An antibody Fv against Arabidopsis DHAR1

Our starting design is an antibody Fv that sits across helices and loops of the GST C-terminal domain of DHAR1, a glutathione S-transferase from Arabidopsis thaliana. The structures are computed, so every effect on binding is a prediction rather than a measurement.

Here is the target: YPDPPLKTPAEFASVGSNIFGTFGTFLKSKDSNDGSEHALLVELEALENHLKSHDGPFIAGERVSAVDLSLAPKLYHLQVALGHFKSWSVPESFPHVHNYMKTLFSLDSFEKTKTEEKYVISGWAPKVNP

And here is the starting design: VH: EVQLVQSGAEVKKPGESLKISCKGSGYTSTYIIIGWVRQMPGKGLEWMGIILIYFSDTRYSPSFQGQVTISADKSITTAYLQWSSLKASDTAMYYCARQRSYSINSKLELWGQGTLVTVSS VL: DIVMTQTPLSSPVTLGQPASISCRSSQSLLFSNGNTYLSWLQQRPGQPPRLLIYEVSNRFSGVPDRFSGSGAGTDFTLKISRVEAEDVGVYYCMQNLQDPKTFGGGTKVEIK

Co-folded model of the target and the binder:
């Protein structure tokens, strides 16, 4: 079993912290004019810019840390639920986010513990369609 | 109130380049997605692709990939459709249409007046 | 690509009488979220297309209630309950289930 993940340096601890909240708002939105999609895209752009300007593949460098483990399930829920309910995916103009997600979802510890897509969808369905 | 205004009709010869525009006005937000649709003379409608203006993020119909360039200038809320070398078969009416979401399922709800492009010797 | 087939190609109608236009898709337009992504557009002579109906049966803003849509899966219908002179034009069905978005060949509605 690999070493325990490193504690995230304080300067990076909040990277991507608004993604899940803005994702949830957009996912539940019934009004395409309420700004919720744009709000999510702004947060994903911020993550894109961080990944572009810092050596990776992880938020704080070459090793997984607490912020990556926090983001992995959130980005997975985002990908699955927005794909299913909105036919929506992260724009191709965010290639560092795409590569980061591919890296996170390929981690052996994530693969062994991730919720199957069908259960992600069924968990969100009552909140999208009450 | 909210409008898409397209550039004027064009008469061109084969081999010439062309860039036509679709400008949005009356919007309260810079989050605007513009699709391009071709209508050849006496024919139906063909979806060419879309652009999310703010990020210059594009998706193309496979039939038009590599045949045209869709681009934007977010500072003036304008999308462009561009050819590097026109062919006679590019003669058509070109419409822009707005959709409100980057979602594939988003509807084409507001249409520009069209730009007639005529390519002949 | 999803092929959209419309019938009839032309529909001459007496003013005030109903019109019915059929659209068939080469595959179901039902998406995994339970919505069906079939739209109807109207193109009056010399004008751009305009959205009439989205998601099978929802009238877009400003569309008169004489226009109604119905259908499911692969078979869809646009009805005009009482055709008016301003309804002359070509009507297209469109799928927005997947890219590329595709359109039916059009149905011309005329007053006879």
């Amino acid at each position: 079993y690999p070493d325990p993940p490193l504690k995230t340096p304080a300067e990076f601890a909040s990277v991507g912290s608004n993604i899940f909240g803005t994702f949830g708002t957009f996912l539940k939105s019934k009004d395409s004019n309420d700004g919720s999609e744009h709000a999510l895209l702004v947060e994903l752009e911020a993550l894109e810019n961080h990944l572009k300007s810092h050596d990776g593949p992880f938020i704080a460098g070459e090793r997984v840390s607490a912020v990556d483990l926090s983001l992995a399930p959130k980005l997975y829920h985002l990908q699955v639920a927005l794909g299913h309910f909105k036919s929506w995916s992260v724009p191709e103009s965010f290639p560092h986010v795409h590569n980061y997600m591919k890296t996170l979802f390929s981690l052996d510890s994530f693969e062994k513990t991730k919720t199957e897509e069908k259960y992600v969808i069924s968990g969100w369905a009552p909140k999208v369609n009450p | 109130e909210v409008q898409l205004v397209q550039s004027g009709a064009e008469v061109k010869k084969p081999g010439e380049s062309l860039k036509i525009s679709c400008k949005g006005s009356g919007y309260t937000s810079t989050y605007i997605i513009i699709g391009w649709v071709r209508q050849m003379p006496g024919k139906g409608l063909e979806w060419m692709g879309i652009i999310l203006i703010y990020f210059s993020d594009t998706r193309y119909s496979p039939s038009f990939q590599g045949q045209v360039t869709i681009s934007a200038d977010k500072s003036i809320t304008t999308a462009y459709l561009q050819w590097s070398s026109l062919k006679a078969s590019d003669t058509a009416m070109y419409y822009c249409a707005r959709q409100r979401s980057y979602s594939i399922n988003s509807k084409l709800e507001l249409w520009g007046q069209g730009t007639l492009v005529t390519v002949s010797s | 690509d999803i092929v959209m087939t419309q019938t009839p190609l032309s529909s001459p109608v007496t003013l005030g009488q109903p019109a019915s236009i059929s659209c068939r898709s080469s595959q179901s337009l039902l998406f995994s979220n339970g919505n069906t992504y079939l739209s109807w557009l109207q193109q009056r002579p010399g004008q751009p297309p305009r959205l009439l109906i989205y998601e099978v049966s929802n009238r877009f803003s400003g569309v008169p209630d004489r226009f109604s849509g119905s259908g499911a899966g692969t078979d869809f219908t646009l009805k005009i309950s009482r055709v008016e002179a301003e309804d002359v034009g070509v009507y297209y069905c469109m799928q927005n289930l997947q890219d590329p978005k595709t359109f039916g060949g059009g149905t011309k509605v005329e007053i006879k």

Numbering runs sequentially along each chain, without an antibody scheme. VH Tyr31, Tyr54 and Phe55 lie along the target helix carrying Glu37, His38 and Leu41, while VH Asp57 reaches the target loop at Ser93. CDR-H3 stretches from target Asn33 past Glu37 to Ser87. Beside it, VL Phe31, Ser32 and Asn33 gather around target His84 and Phe85.

We begin with VH Tyr31 to Thr in CDR-H1, which is predicted to strengthen binding. The tyrosine hydrogen-bonds to target Glu37 and leans on His38 and Leu41, whereas threonine simply rests against Glu37. But VH Phe55 now reaches target His38, and VH Tyr102 reaches target Trp88, so removing bulk may let the neighbors settle. This becomes the baseline.

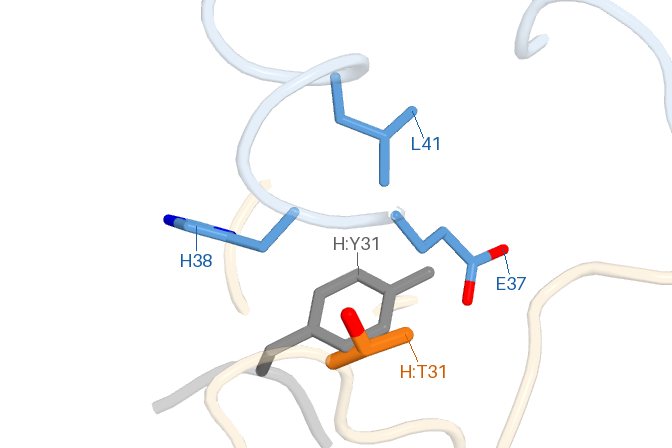
VH Tyr31 (gray, the old side chain) to Thr (orange, the new), with target Glu37, His38 and Leu41 in blue. Dashes in these pictures mark polar contacts in a single prediction; the description keeps to bonds found in a majority of the models.

Next come VH Arg100 to Leu, VL Phe31 to His and VL Ser32 to Gly, and predicted binding is reduced. Leucine cannot keep arginine's hydrogen bond to target Asn33, histidine trades ring packing for a hydrogen bond to target Ser87, and glycine loses the bonds to target His84. Any of these could contribute, and the baseline stays.

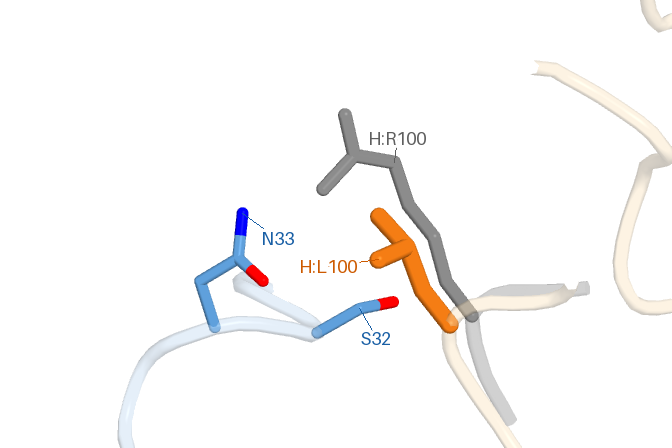
VH Arg100 to Leu, with target Ser32 and Asn33.

VL Ser32 to Gly on its own is predicted to be deleterious. Its backbone still bonds to target His84, but serine's other bonds and packing there disappear, which may explain the cost in this background.

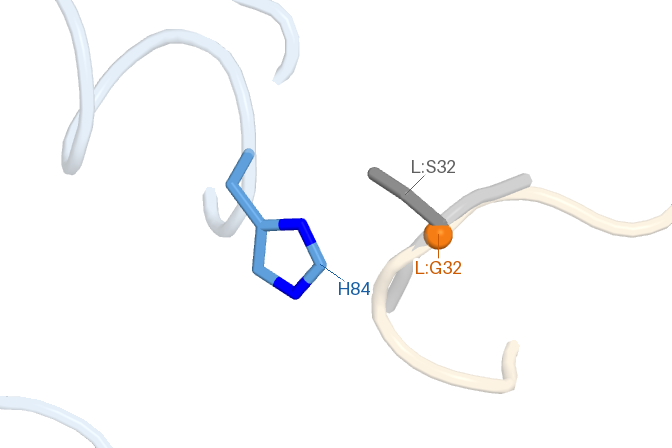
VL Ser32 to Gly, with target His84.

A design with VH Leu52 to Asn, VH Tyr102 to Val and VL Phe31 to Thr is predicted to bind far more weakly. In the baseline, the leucine grazes target Leu41, the tyrosine lies against Trp88 and Pro91, and the phenylalanine covers His84 and Ser87. Losing both rings is plausibly costly, but the new complex is too uncertain to interpret.

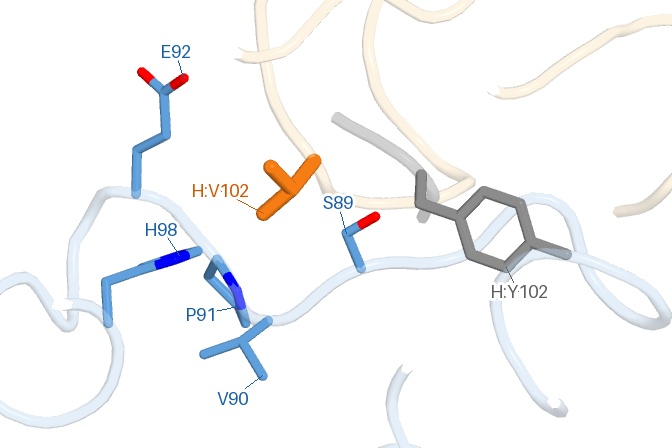
VH Tyr102 to Val, with the old binder overlaid on the new pose, near target Ser89, Val90, Pro91, Glu92 and His98.

With VH Thr31 to Asn, predicted binding is essentially unchanged. Asparagine adds a hydrogen bond to target Glu37 and contact with His38, so extra contacts need not bring a gain. We keep threonine.

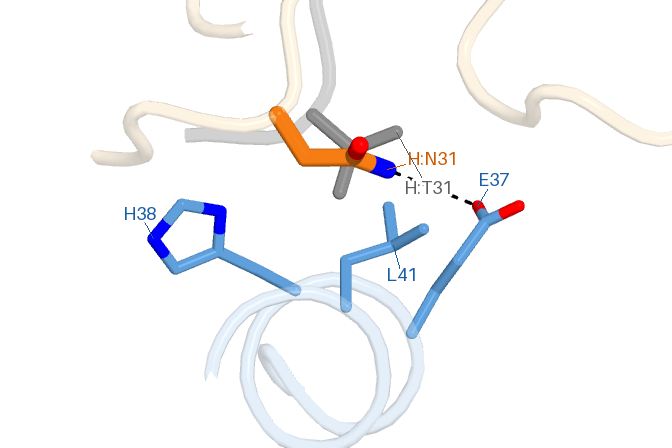
VH Thr31 to Asn, with target Glu37, His38 and Leu41.

In CDR-H3, pairing VH Ile104 to Thr with VH Asn105 to His is predicted to weaken binding. Threonine keeps the backbone bond to target Ser87 and adds one through its hydroxyl, while histidine presses against Ser87, which asparagine only brushes. These contacts do not explain the loss.

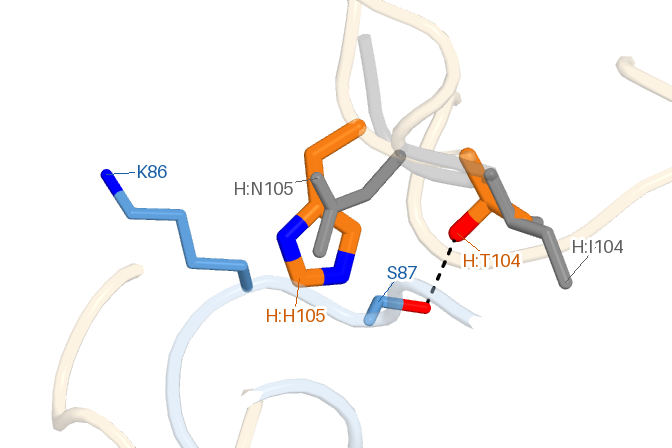
VH Ile104 to Thr and Asn105 to His, with target Lys86 and Ser87.

VL Phe31 to Leu is predicted to be strongly deleterious. Leucine scarcely reaches target His84 and Ser87, and VL Ser32 and Asn33 lose their bonds to the target backbone at His84 and Phe85. The flat ring probably both covers this surface and positions CDR-L1.

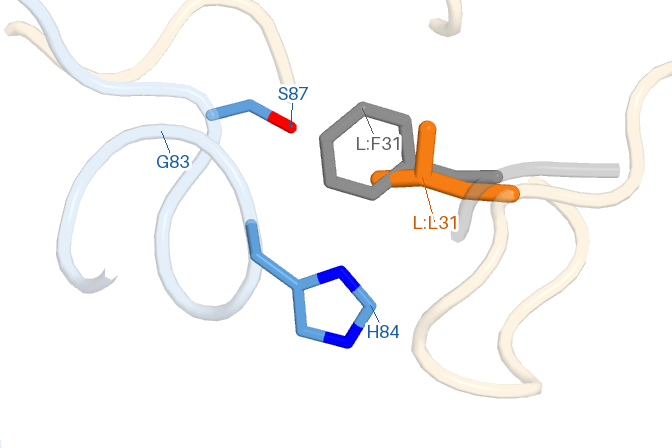
VL Phe31 to Leu, with target Gly83, His84 and Ser87.

Combine VH Phe55 to Leu with VL Asn33 to Leu, and predicted binding is greatly reduced. We remove a ring spanning target His38, Leu41, Val42, Glu45 and Phe94, and an amide bonded to the backbone of target Phe85. No reliable arrangement emerges, and we cannot separate the effects.

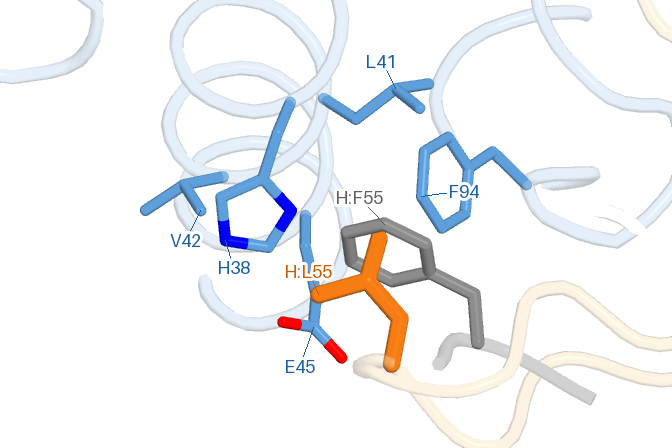
VH Phe55 to Leu, with target His38, Leu41, Val42, Glu45 and Phe94.

The design carrying VH Thr30 to Ser and VH Asp57 to His is predicted to bind more weakly. Serine still touches target His38 but drops the hydrogen bond. Histidine lies along target Pro91 to Ser93 without aspartate's hydrogen bonds, suggesting that this loop prefers a small carboxylate, though neither mutation is tested alone.

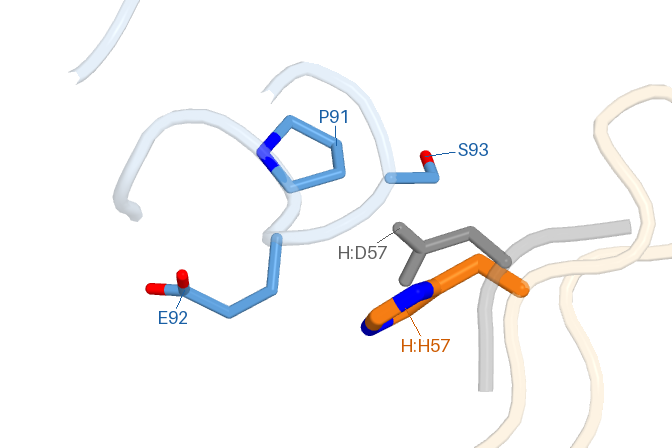
VH Asp57 to His, with target Pro91, Glu92 and Ser93.

VL Asn33 to Val is predicted to weaken binding sharply. Asparagine rests on target Phe85 and bonds to its backbone, which valine's nonpolar side chain cannot do. That bond is a likely anchor, although the mutant cannot be placed with confidence.

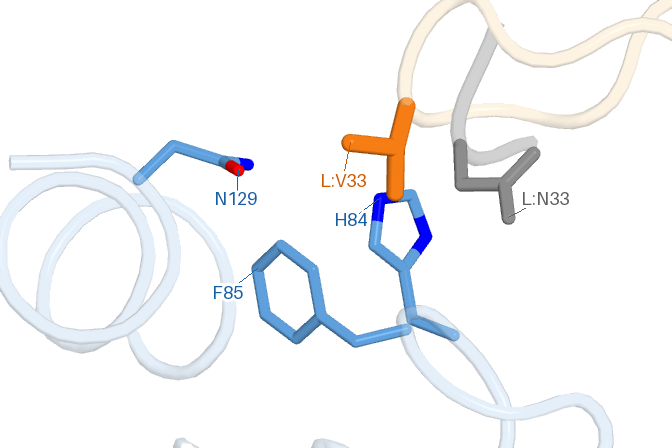
VL Asn33 to Val, with target His84, Phe85 and Asn129.

Now VH Thr30 to Ser comes with VH Ile104 to Thr, and predicted binding is slightly improved. Serine again gives up the bond to target His38, while threonine adds one to target Ser87. Each has appeared in a losing pair, so their earlier partners may have been the trouble. Both enter the baseline.

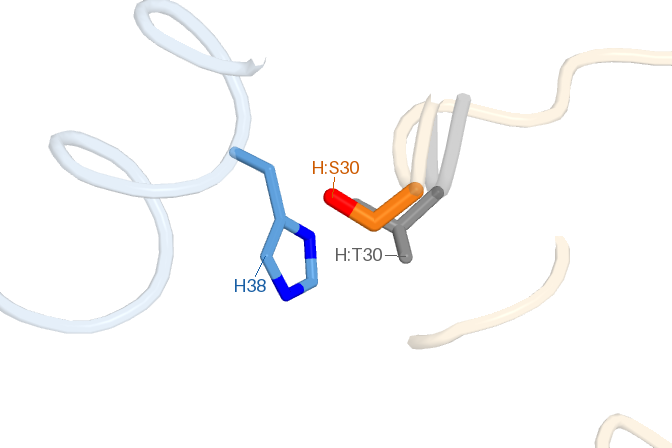
VH Thr30 to Ser, with target His38.

The reversion VH Thr31 to Tyr is predicted to be deleterious. Tyrosine regains its bond to target Glu37, but the bond threonine now makes to the His38 backbone goes, and VH Ser30 and Tyr54 lose contact with that histidine. The ring seems to displace its neighbors.

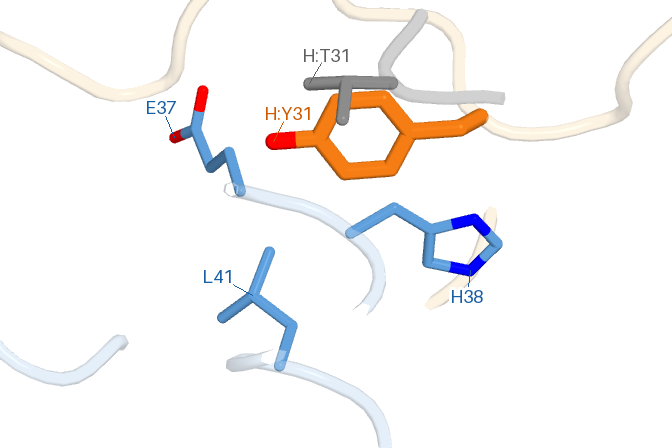
VH Thr31 to Tyr, with target Glu37, His38 and Leu41.

With VH Ser30 to Thr, VH Arg100 to Glu and VL Ser32 to Gly, the design is predicted to bind more tightly. VH residue 30 stays against target His38, glutamate loses arginine's bond to target Asn33, and glycine only skims target His84. VH Thr104 does gain a bond to the target Ser87 backbone, but the contacts hardly explain the improvement. Since the glycine alone was unfavorable, context seems to matter. All three mutations join the baseline.

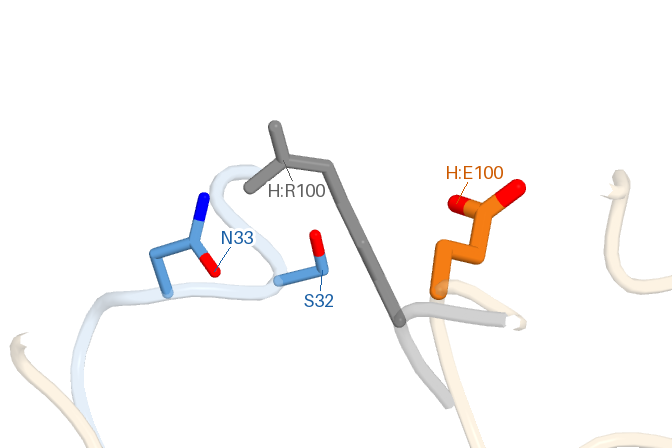
VH Arg100 to Glu, with target Ser32 and Asn33.

For VH Thr31 to Lys, predicted binding is reduced. Lysine forms a salt bridge with target Glu37 and bonds to the target Ser32 backbone, but the bond to the His38 backbone is lost, as is the one from VH Arg98 to target Asn33. Its length may outweigh its complementary charge.

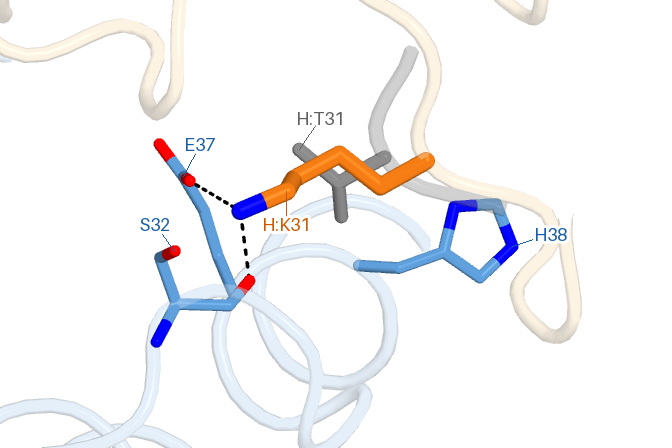
VH Thr31 to Lys, with target Ser32, Glu37 and His38.

VH Thr31 to Asp is predicted to be roughly neutral. Aspartate leaves target Glu37 and bonds to the His38 side chain instead of its backbone. Size appears to matter more than charge here, and threonine stays.

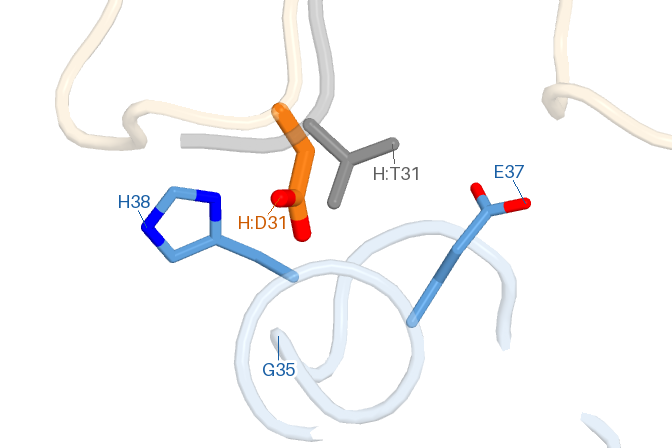
VH Thr31 to Asp, with target Gly35, Glu37 and His38.

Together, VH Leu52 to Phe, VH Thr104 to Trp and VL Gly32 to Tyr are predicted to weaken binding greatly. Large rings replace a leucine against target Leu41, a threonine bonded to Ser87 and a glycine beside His84. Crowding is a reasonable guess, but there is no dependable structure to check it against.

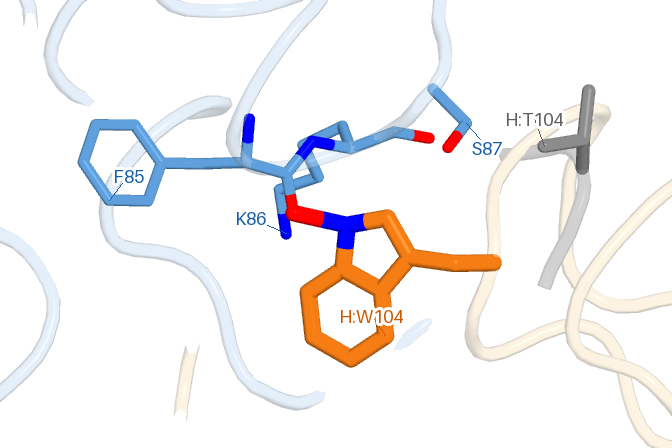
VH Thr104 to Trp, with the old binder overlaid on the new pose, near target Phe85, Lys86 and Ser87.

VH Thr31 to Ser with VH Arg98 to Ala is predicted to be strongly deleterious. In the baseline, the threonine meets target Glu37 and His38, and the arginine bonds to target Asn33. Other small residues are tolerated at VH 31, which casts suspicion on the alanine, but it is not isolated and the new placement is unreliable.

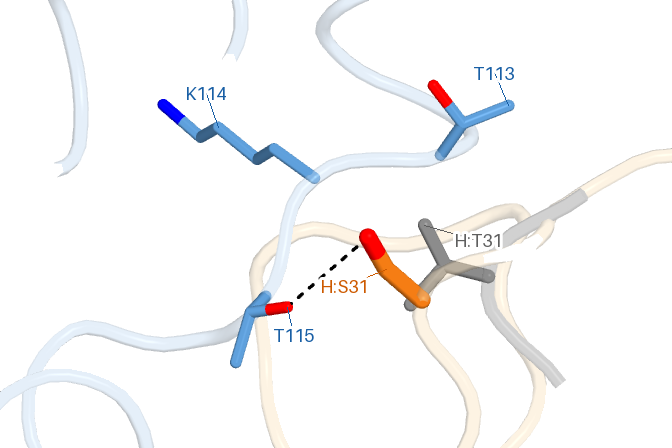
VH Thr31 to Ser, with the old binder overlaid on the new pose, near target Thr113, Lys114 and Thr115.

On the current baseline, VH Thr31 to Tyr is predicted to weaken binding slightly. The ring covers target Glu37, His38 and Leu41 without hydrogen bonding, while VH Leu52, Tyr54 and Phe55 each lose a contact with that helix. Again, bulk seems to come at the neighbors' expense.

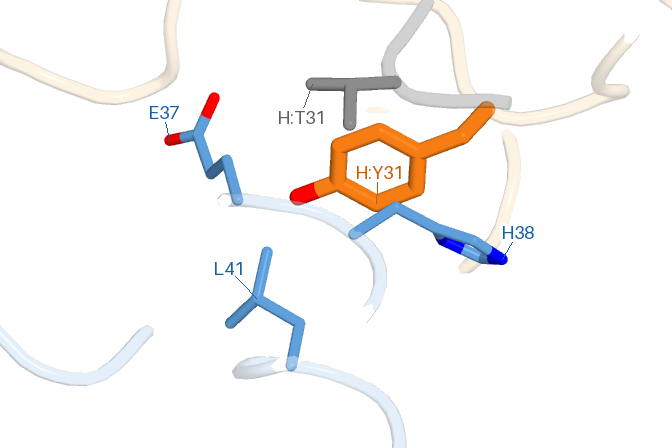
VH Thr31 to Tyr, with target Glu37, His38 and Leu41.

The best design therefore carries VH Tyr31 to Thr, VH Arg100 to Glu, VH Ile104 to Thr and VL Ser32 to Gly, with VH Thr30 restored. It is predicted to bind far more tightly than the starting design, and its interface is modeled with confidence.

Here is its sequence: VH: EVQLVQSGAEVKKPGESLKISCKGSGYTSTTIIIGWVRQMPGKGLEWMGIILIYFSDTRYSPSFQGQVTISADKSITTAYLQWSSLKASDTAMYYCARQESYSTNSKLELWGQGTLVTVSS VL: DIVMTQTPLSSPVTLGQPASISCRSSQSLLFGNGNTYLSWLQQRPGQPPRLLIYEVSNRFSGVPDRFSGSGAGTDFTLKISRVEAEDVGVYYCMQNLQDPKTFGGGTKVEIK

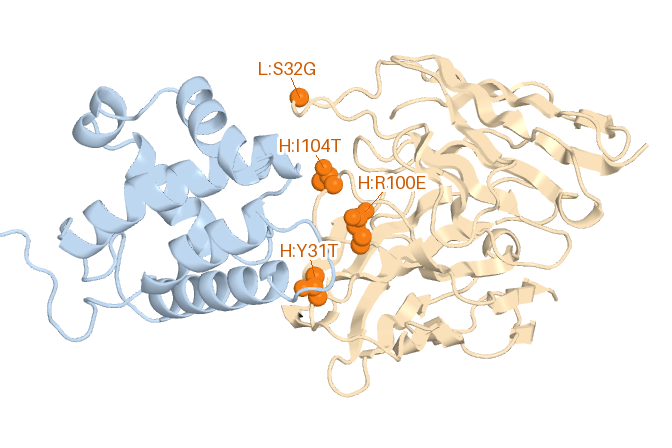
The whole final complex, with the target pale blue, the binder pale orange and side chains that differ from the start as orange spheres.

So what does this target want? The predictions most clearly favor an aromatic ring at VL 31 against target His84 and Ser87, and an amide at VL 33 for the target Phe85 backbone. At VH 31, beside target Glu37 and His38, they favor a compact polar residue: threonine, asparagine or aspartate.

With less certainty, because these mutations came in groups, they favor keeping VH Phe55 on the target helix, VH Tyr102 against target Trp88 and Pro91, VH Asp57 at target Ser93 and VH Arg98 at target Asn33, with threonine at VH 104 to bond to target Ser87. VH Glu100 and VL Gly32 are supported only in combination.

The predictions argue against long or bulky residues at VH 31, shrinking the interface rings, making VL 33 nonpolar and adding several large rings at once. Above all, they favor side chains that make their own contacts while leaving their neighbors' contacts intact.